# Shaping a minibinder for an isoprenyl transferase

The target was an isoprenyl transferase from Prochlorococcus marinus subsp. pastoris: MRLNNLQLKNNLNLSNKLDKERIPEHIAIIMDGNGRWATKKGLPRSFGHNKGVSVLKEIIKASKNIDCKVLTVYAFSTENWIRPSNEVDFLINLFEKVLKKEISEIHQESIKIKFIGDLSPLPNSLKLLIKSSEALTNNNKKFTLNICVNYGGRQEIVKAAKEIAIKSSSGKIKPSDIDEQLFNSELLTKGSMDPELLIRTSGEKRISNFLLWQLAYSEIYVTDVLWPDFTESEFLKAIIDYQSRNRRFGGIESLSNESFEDSCYSSLSKND

The starting binder had 78 residues: SFKALFYILFVMQDYFDNGDADSFQDPDSSYLVFYDDDGDFDYAIEDDDDDDIYTGTGDKTFNPKDIKYYKLEDFFDD

Folding the sequences together gives this model.
């Protein structure tokens, strides 16, 4: 189709602008705007969900093509789980049925899948299925998809603090052993580097309790584009923007990458 | 390929995070239709079953609204 040909040309042009040596290894995404997109078009919300799926699959493929190693997506937060309802039970049972049906396809696509969040409210059968799905895909080493479900960054930090307190009270560690590395070992994202880039669609300029520890040094990219419209070209633009930013950290990282920015600043600031 | 997992995750996102318990009960909403990469119908998840999905709350009382199924192509008709 004609739109597909234009997309291919644009994507090739954007891909040629990428610095292949500065691809973020871990990208985190808050995928927002599916409902707003459908409402603006006068469509049922399910159309936004379905279009959002197509986009997520496109971004997964694009991530693999550029050798991004980890993609972490915010599926849903922990804020409202305490409502008992038939709808929640139905959705949870459906999640289990669908994961059981599709996990082998995910594995065949060489995706290591991990579910990040508070899984304790889930039925035991679903918790076991998640664990076996993670085990099945664990040896897919080129690409990891982290899906944050019932996730809250504050809640994750509190849980890590509790685990550390338990280990300290049992004598397994001392309080003097507690540092950032030990704390990070208690987080659900352990074993992966922290995200270098956070993308949020739909124009909201906030973190929404997402990965509060892990995002400490991330570049943040906010776009007004709604998730169903966030195509590969928009994804590549976000990465190109990431590559254009100045490195502004004091410390050892600056020394290892000798920056032309230092030269530029010193030459511009004075005439004596 | 594995569209159904991502679809249900987005439905759950909408239900839990958009701050409106009534969003799941939109009278015109369709439930749980899955499309392949080409936009063709792939399958729909049944609301009743031989599996134990509705344990604890009963079956077939999930939603009093009409269930509608949509193809991706219906989105582009206008």
């Amino acid at each position: 189709m004609r739109l597909n040909n234009l997309q291919l040309k644009n994507n090739l042009n954007l891909s040629n602008k990428l610095d292949k040596e500065r691809i973020p290894e871990h990208i985190a995404i808050i995928m927002d705007g599916n409902g707003r997109w459908a409402t603006k078009k006068g469509l049922p919300r399910s159309f936004g969900h379905n279009k959002g799926v197509s986009v997520l699959k496109e971004i997964i493929k694009a991530s693999k093509n550029i050798d991004c190693k980890v993609l972490t997506v915010y599926a849903f937060s922990t804020e409202n789980w305490i409502r008992p309802s038939n709808e929640v039970d139905f959705l949870i049972n459906l999640f289990e049925k669908v994961l059981k049906k599709e996990i082998s396809e995910i594995h065949q696509e060489s995706i290591k899948i991990k579910f990040i969040g508070d899984l304790s409210p889930l039925p035991n059968s679903l918790k076991l299925l998640i664990k076996s799905s993670e085990a099945l895909t664990n040896n897919n080493k080129k690409f990891t998809l982290n899906i944050c479900v019932n996730y809250g960054g504050r809640q994750e930090i509190v849980k890590a603090a509790k685990e550390i307190a338990i280990k300290s009270s049992s004598g397994k560690i001392k309080p003097s052993d507690i540092d950032e590395q030990l704390f990070n070992s208690e987080l659900l994202t352990k074993g992966s580097m922290d995200p270098e880039l956070l993308i949020r669609t739909s124009g909201e300029k906030r973190i929404s309790n997402f990965l509060l520890w892990q995002l400490a040094y991330s570049e943040i990219y906010v776009t007004d584009v709604l998730w169903p419209d966030f195509t590969e070209s928009e994804f590549l633009k976000a990465i190109i923007d990431y590559q254009s930013r100045n490195r502004r950290f004091g410390g050892i990282e600056s020394l290892s990458n000798e920056s032309f920015e230092d030269s530029c600043y010193s030459s511009l600031s004075k005439n004596d | 390929s594995f569209k159904a997992l991502f679809y249900i995750l987005f439905v759950m996102q909408d239900y839990f995070d958009n701050g409106d318990a009534d969003s799941f009960q939109d009278p015109d909403s369709s439930y749980l239709v899955f499309y392949d990469d080409d936009g063709d119908f792939d399958y729909a998840i049944e609301d009743d079953d031989d599996d134990d999905i509705y344990t604890g709350t009963g079956d077939k009382t999930f939603n009093p609204k009409d269930i509608k199924y949509y193809k991706l192509e219906d989105f582009f008709d206008d």

Every structure and binding outcome here was computed from models of the complex, not measured.

The binder's helix lay between two helical stretches of the target, one bearing H49, V53 and K57, the other L91, F95 and V98. This largely hydrophobic site also offered polar partners, including target R45 and E102. A script chose each step's changes and applied them to the best binder so far, called the reference.

## 1. F10T + Y15H + Y43H

Binder F10 nestled among target M31, H49, V53 and W227. Binder Y15 touched target E87, V88 and L91 and hydrogen-bonded to S85, while binder Y43 had no steady partner.

The combination was predicted to be damaging. The binder could no longer be placed reliably, so contacts offer no explanation, though threonine may be too short to fill the space at position 10.

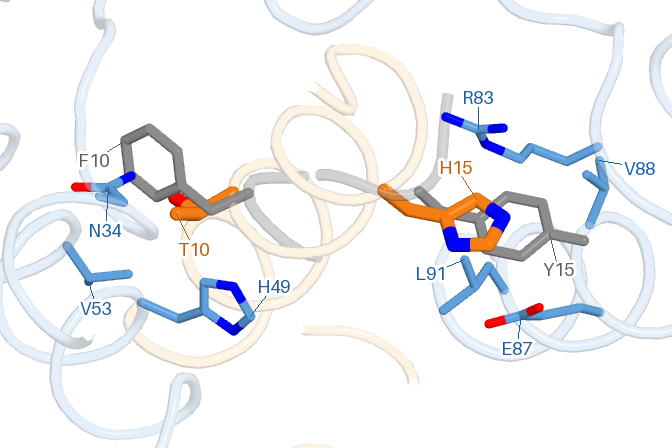
F10T and Y15H near target H49, V53, E87 and L91, with old side chains gray, new ones orange and target residues blue. Here and below, any dashes link polar atoms that lie close in one sampled model; only those that persist from model to model count as bonds in the text.

## 2. L9G + I45T + F75M

Binder L9 reached target A75, F95 and I147, while binder I45 and F75 met target L94 and F47, respectively.

The predicted effect was strongly negative, and the starting design remained the reference. No trustworthy binding arrangement emerged. Glycine removes a hydrophobic side chain and tends to loosen helices, making L9G a plausible but unproven cause.

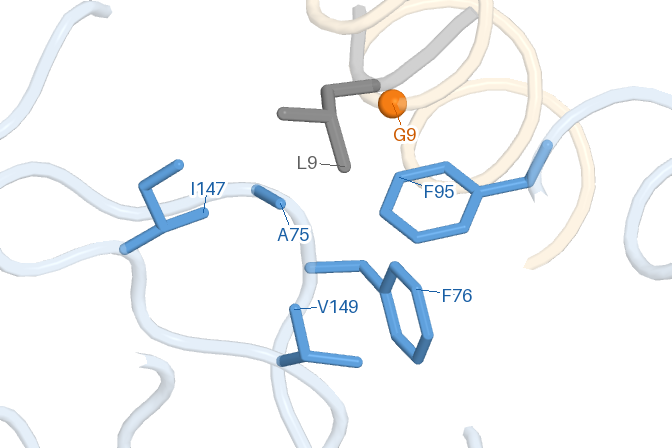
L9G beside target A75, F95 and I147.

## 3. F6L + D22S + T55V

Binder F6 pressed against target V53, L56, K57, I60 and L145. On the binder's strands, D22 and T55 made no consistent contact.

This set was predicted to be highly advantageous and became the reference. Binder L6 kept target V53, L56 and K57, while binder S22 and V55 grazed target E87 and S46, respectively. The binder shifted, bringing its F2 against target I60 and its S1 into a hydrogen bond with target E109. A smaller residue 6 may have let the helix settle differently, though the strand changes could also have contributed.

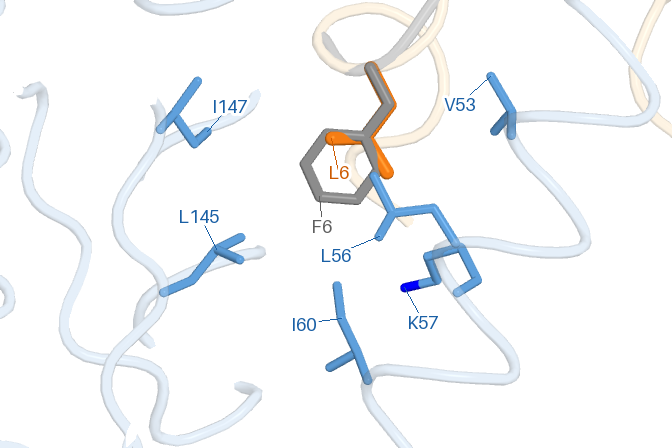
F6L among target V53, L56, K57 and I60.

## 4. L5S + F16L + E73Q

Binder L5 sat against target F95, V98 and L99, and binder F16 against target F76, N80 and V88. Binder E73 formed a salt bridge with target K101.

The predicted effect was negative, so the changes were dropped. Binder S5 traded hydrophobic packing for another hydrogen bond to target E102, binder L16 missed target V88, and the salt bridge vanished. The new bond probably could not repay these losses.

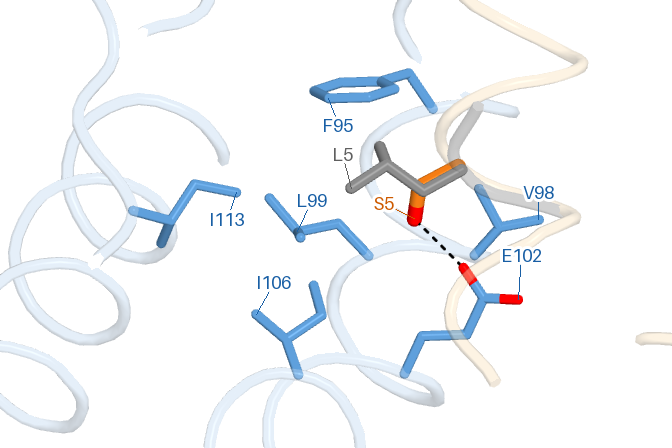
L5S near target F95, V98, L99 and E102.

## 5. F2Y + F10H + D78E

Binder F2 lay among target I60, I106, E109 and I111, and binder F10 reached target M31 and W227, among others. The binder's terminal D78 had no regular partner.

These changes were predicted to be tolerated, leaving the reference in place. Binder Y2 hydrogen-bonded to target E109 but left I60. Binder H10 bonded to target N34 but left M31 and W227, and binder E78 brushed the target's N-terminus. Polar gains may have balanced the lost packing.

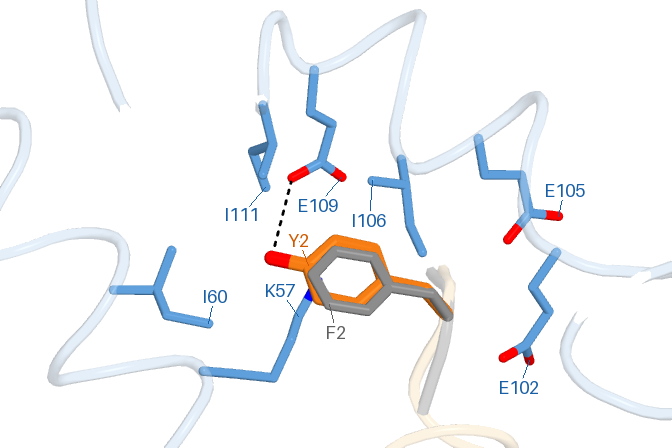
F2Y among target I60, I106, E109 and I111.

## 6. I8L + F34M + F75S

Binder I8 touched target L94, F95 and V98, and binder F34 skimmed target R45. Binder F75 rested on target S46, F47 and N50, with a backbone hydrogen bond to N50.

The trio was predicted to be severely damaging and was discarded. Binder L8 lost target V98, while binder M34 and S75 held no steady contacts. Removing the ring at position 75 looks the likeliest cause, although it was not tested alone.

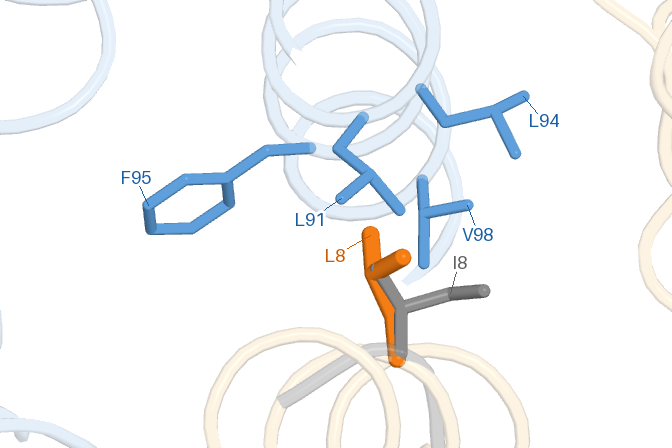
I8L beside target L94, F95 and V98.

## 7. S23T + D49K + D51G

Binder S23 lay against target N86 and E87, hydrogen-bonding to E87 through both backbone and side chain. Binder D49 had no lasting contact, and binder D51 only grazed target K97.

The predicted effect was positive, and this design became the reference. Binder T23 kept the packing and backbone bond but lost the side-chain bond, and binder L9 regained target F95. Binder K49 and G51 added no contacts, so the reason is unclear. Reducing negative charge in a very acidic stretch of the binder may have helped.

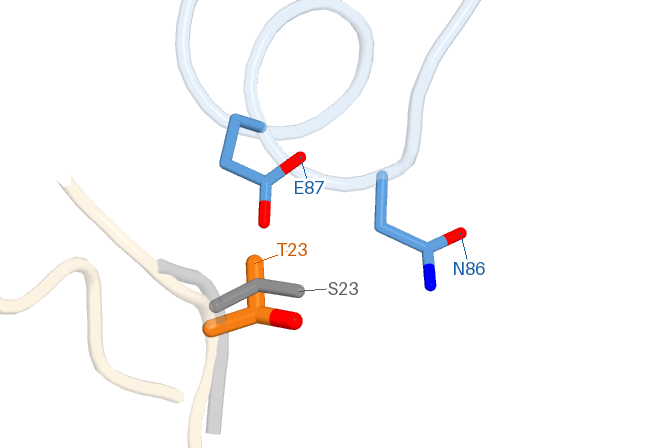
S23T next to target N86 and E87.

## 8. Y7F + D17E + S30E

Binder Y7 leaned on target H49, N50 and V53 and hydrogen-bonded to the backbone of S46. Binder D17 just reached target N80, and binder S30 met target F90.

With a neutral predicted effect, the reference stood. Binder F7 kept the packing without the bond, suggesting that the hydroxyl was dispensable. Binder E30 stayed on target F90, while binder E17 came near the like-charged target D32.

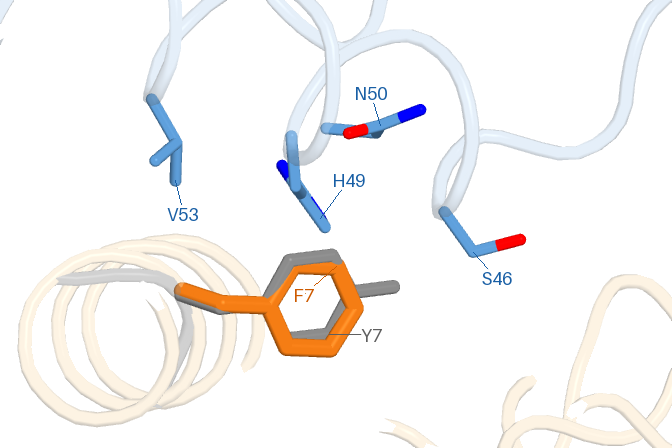
Y7F alongside target S46, H49, N50 and V53.

## 9. A4K + S30E + F76L

Binder A4, S30 and F76 touched target V98, F90 and V53, respectively.

The changes were predicted to be tolerated but were not kept. Binder K4 added packing against target E102, binder E30 retained target F90, and binder L76 moved to target N50. Elsewhere, hydrogen bonds were both made and broken, perhaps cancelling out.

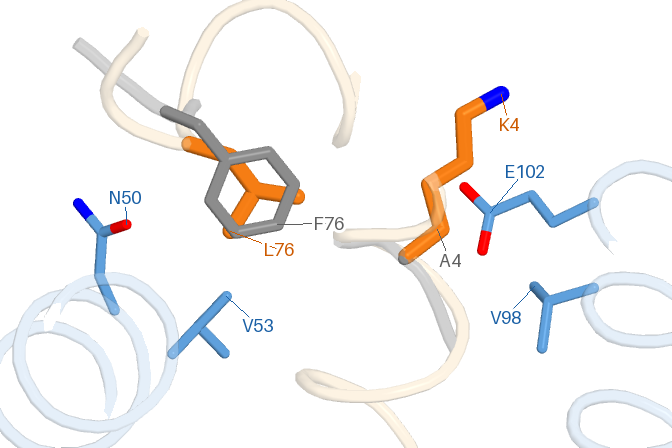
A4K and F76L with target N50, V53, V98 and E102.

## 10. F2Y + F16Y + Y31F

Binder F2 occupied the patch around target I60 and I106. Binder F16 contacted target F76, N80, W81 and V88, and binder Y31 brushed target F90.

The predicted effect was neutral, and the reference held. Binder Y2 again exchanged target I60 for a bond to E109, binder Y16 lost target V88, and binder F31 remained peripheral. Keeping the aromatic rings probably preserved most of the fit.

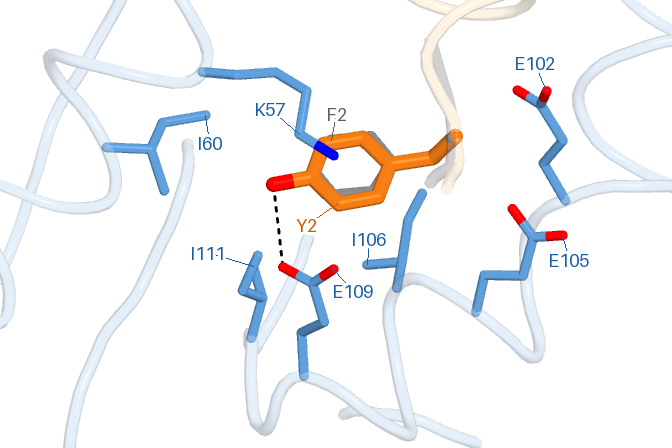
F2Y with target K57, I60, I106 and E109.

## 11. A4K + D47L + F76L

Binder D47 lay on target F90 and L94, with a hydrogen bond to N93 and a salt bridge to K97. Binder A4 and F76 met target V98 and V53, respectively.

This combination was predicted to be tolerated, without displacing the reference. Binder L47 gave up both polar links but packed against target F90, L94 and K97, which may have compensated. Binder K4 approached the like-charged target K101, and binder L76 again moved to target N50.

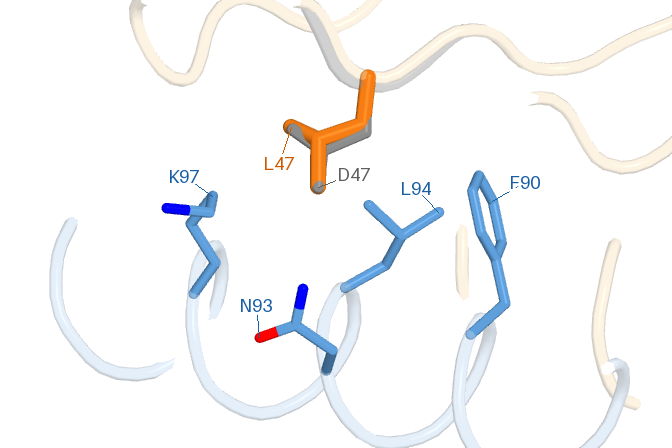
D47L near target F90, N93, L94 and K97.

## 12. Y7L + D47Y + D78W

Binder Y7 spanned target S46, H49, N50 and V53. Binder D47 held its polar links to target N93 and K97, and binder D78 skimmed target M1.

The predicted effect was neutral, so nothing carried forward. Binder L7 retained target H49 and V53, binder Y47 rested on target F90, L94 and K97, and binder W78 found target L43 and F47. Added hydrophobic contact may have offset the missing polar bonds.

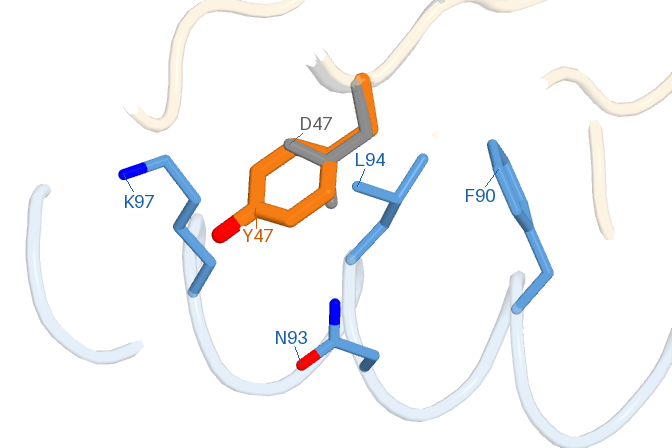
D47Y beside target F90, N93, L94 and K97.

## 13. Y7N + Y31I + D47Y

Binder Y7 covered target H49, N50 and V53, binder Y31 lightly touched target F90, and binder D47 engaged target F90, N93, L94 and K97.

These changes were predicted to be damaging and were set aside. Binder N7 hardly reached its neighbours, binder I31 still grazed target F90, and binder Y47 bonded to target N93 but lost L94. Target H49 also lost hydrogen bonds to binder D14 and Y43. Because D47Y was tolerated in step 12, suspicion falls on the small, polar asparagine, though Y31I cannot be excluded.

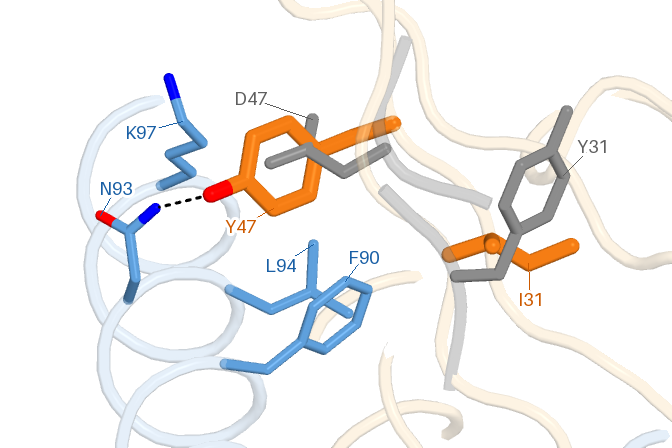
D47Y and Y31I near target F90, N93, L94 and K97.

## 14. L6I + Q13I + D14E

Binder L6 touched target V53, L56 and K57. Binder Q13 hydrogen-bonded to the target backbone at Y74 and A75, and binder D14 paired with target R45 and H49.

The set was predicted to be tolerated, and the reference was unchanged. Binder I6 kept the same partners, and binder E14 preserved the salt bridge and hydrogen bond. Binder I13 lost its bonds but still touched target A75, so packing may suffice there.

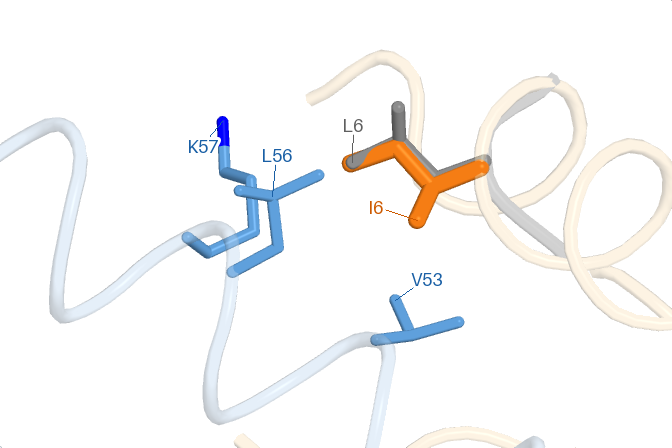
L6I against target V53, L56 and K57.

## What this target wants from a binder

The best design came from step 7 and was predicted to be far better than the start. It carried F6L + D22S + S23T + D49K + D51G + T55V.

Its sequence was: SFKALLYILFVMQDYFDNGDASTFQDPDSSYLVFYDDDGDFDYAIEDDKDGDIYVGTGDKTFNPKDIKYYKLEDFFDD

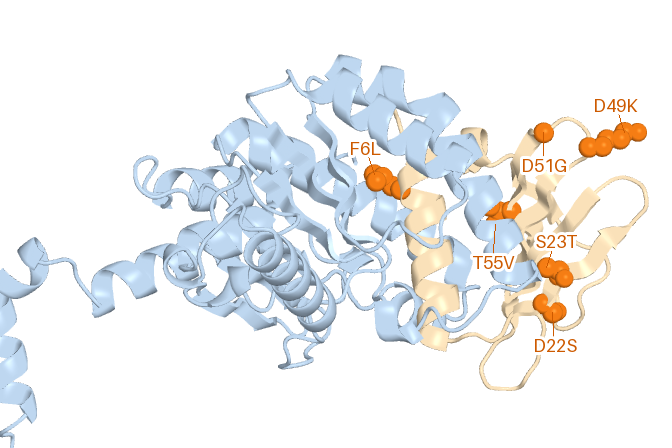
The final complex, with the target pale blue, the binder pale orange and side chains that differ from the start as orange spheres.

The predictions favored a hydrophobic helix face, with binder L5, I8, L9 and M12 around target F95. On the side facing target V53, they favored leucine or isoleucine at binder position 6, an aromatic or leucine at 7, and a ring at 10. Phenylalanine or tyrosine suited binder positions 2 and 16, and either acidic residue at 14 paired with target R45.

Beyond the helix, the favored designs kept binder F75 against target F47, while binder position 47 accepted aspartate, leucine or tyrosine. Both predicted gains removed aspartates that made little or no target contact, though always alongside other changes.

The predictions argued against small or polar replacements for the binder's L5, Y7, L9 and F10, and against losing its F75 ring. Since the changes came in groups, these preferences remain inferences.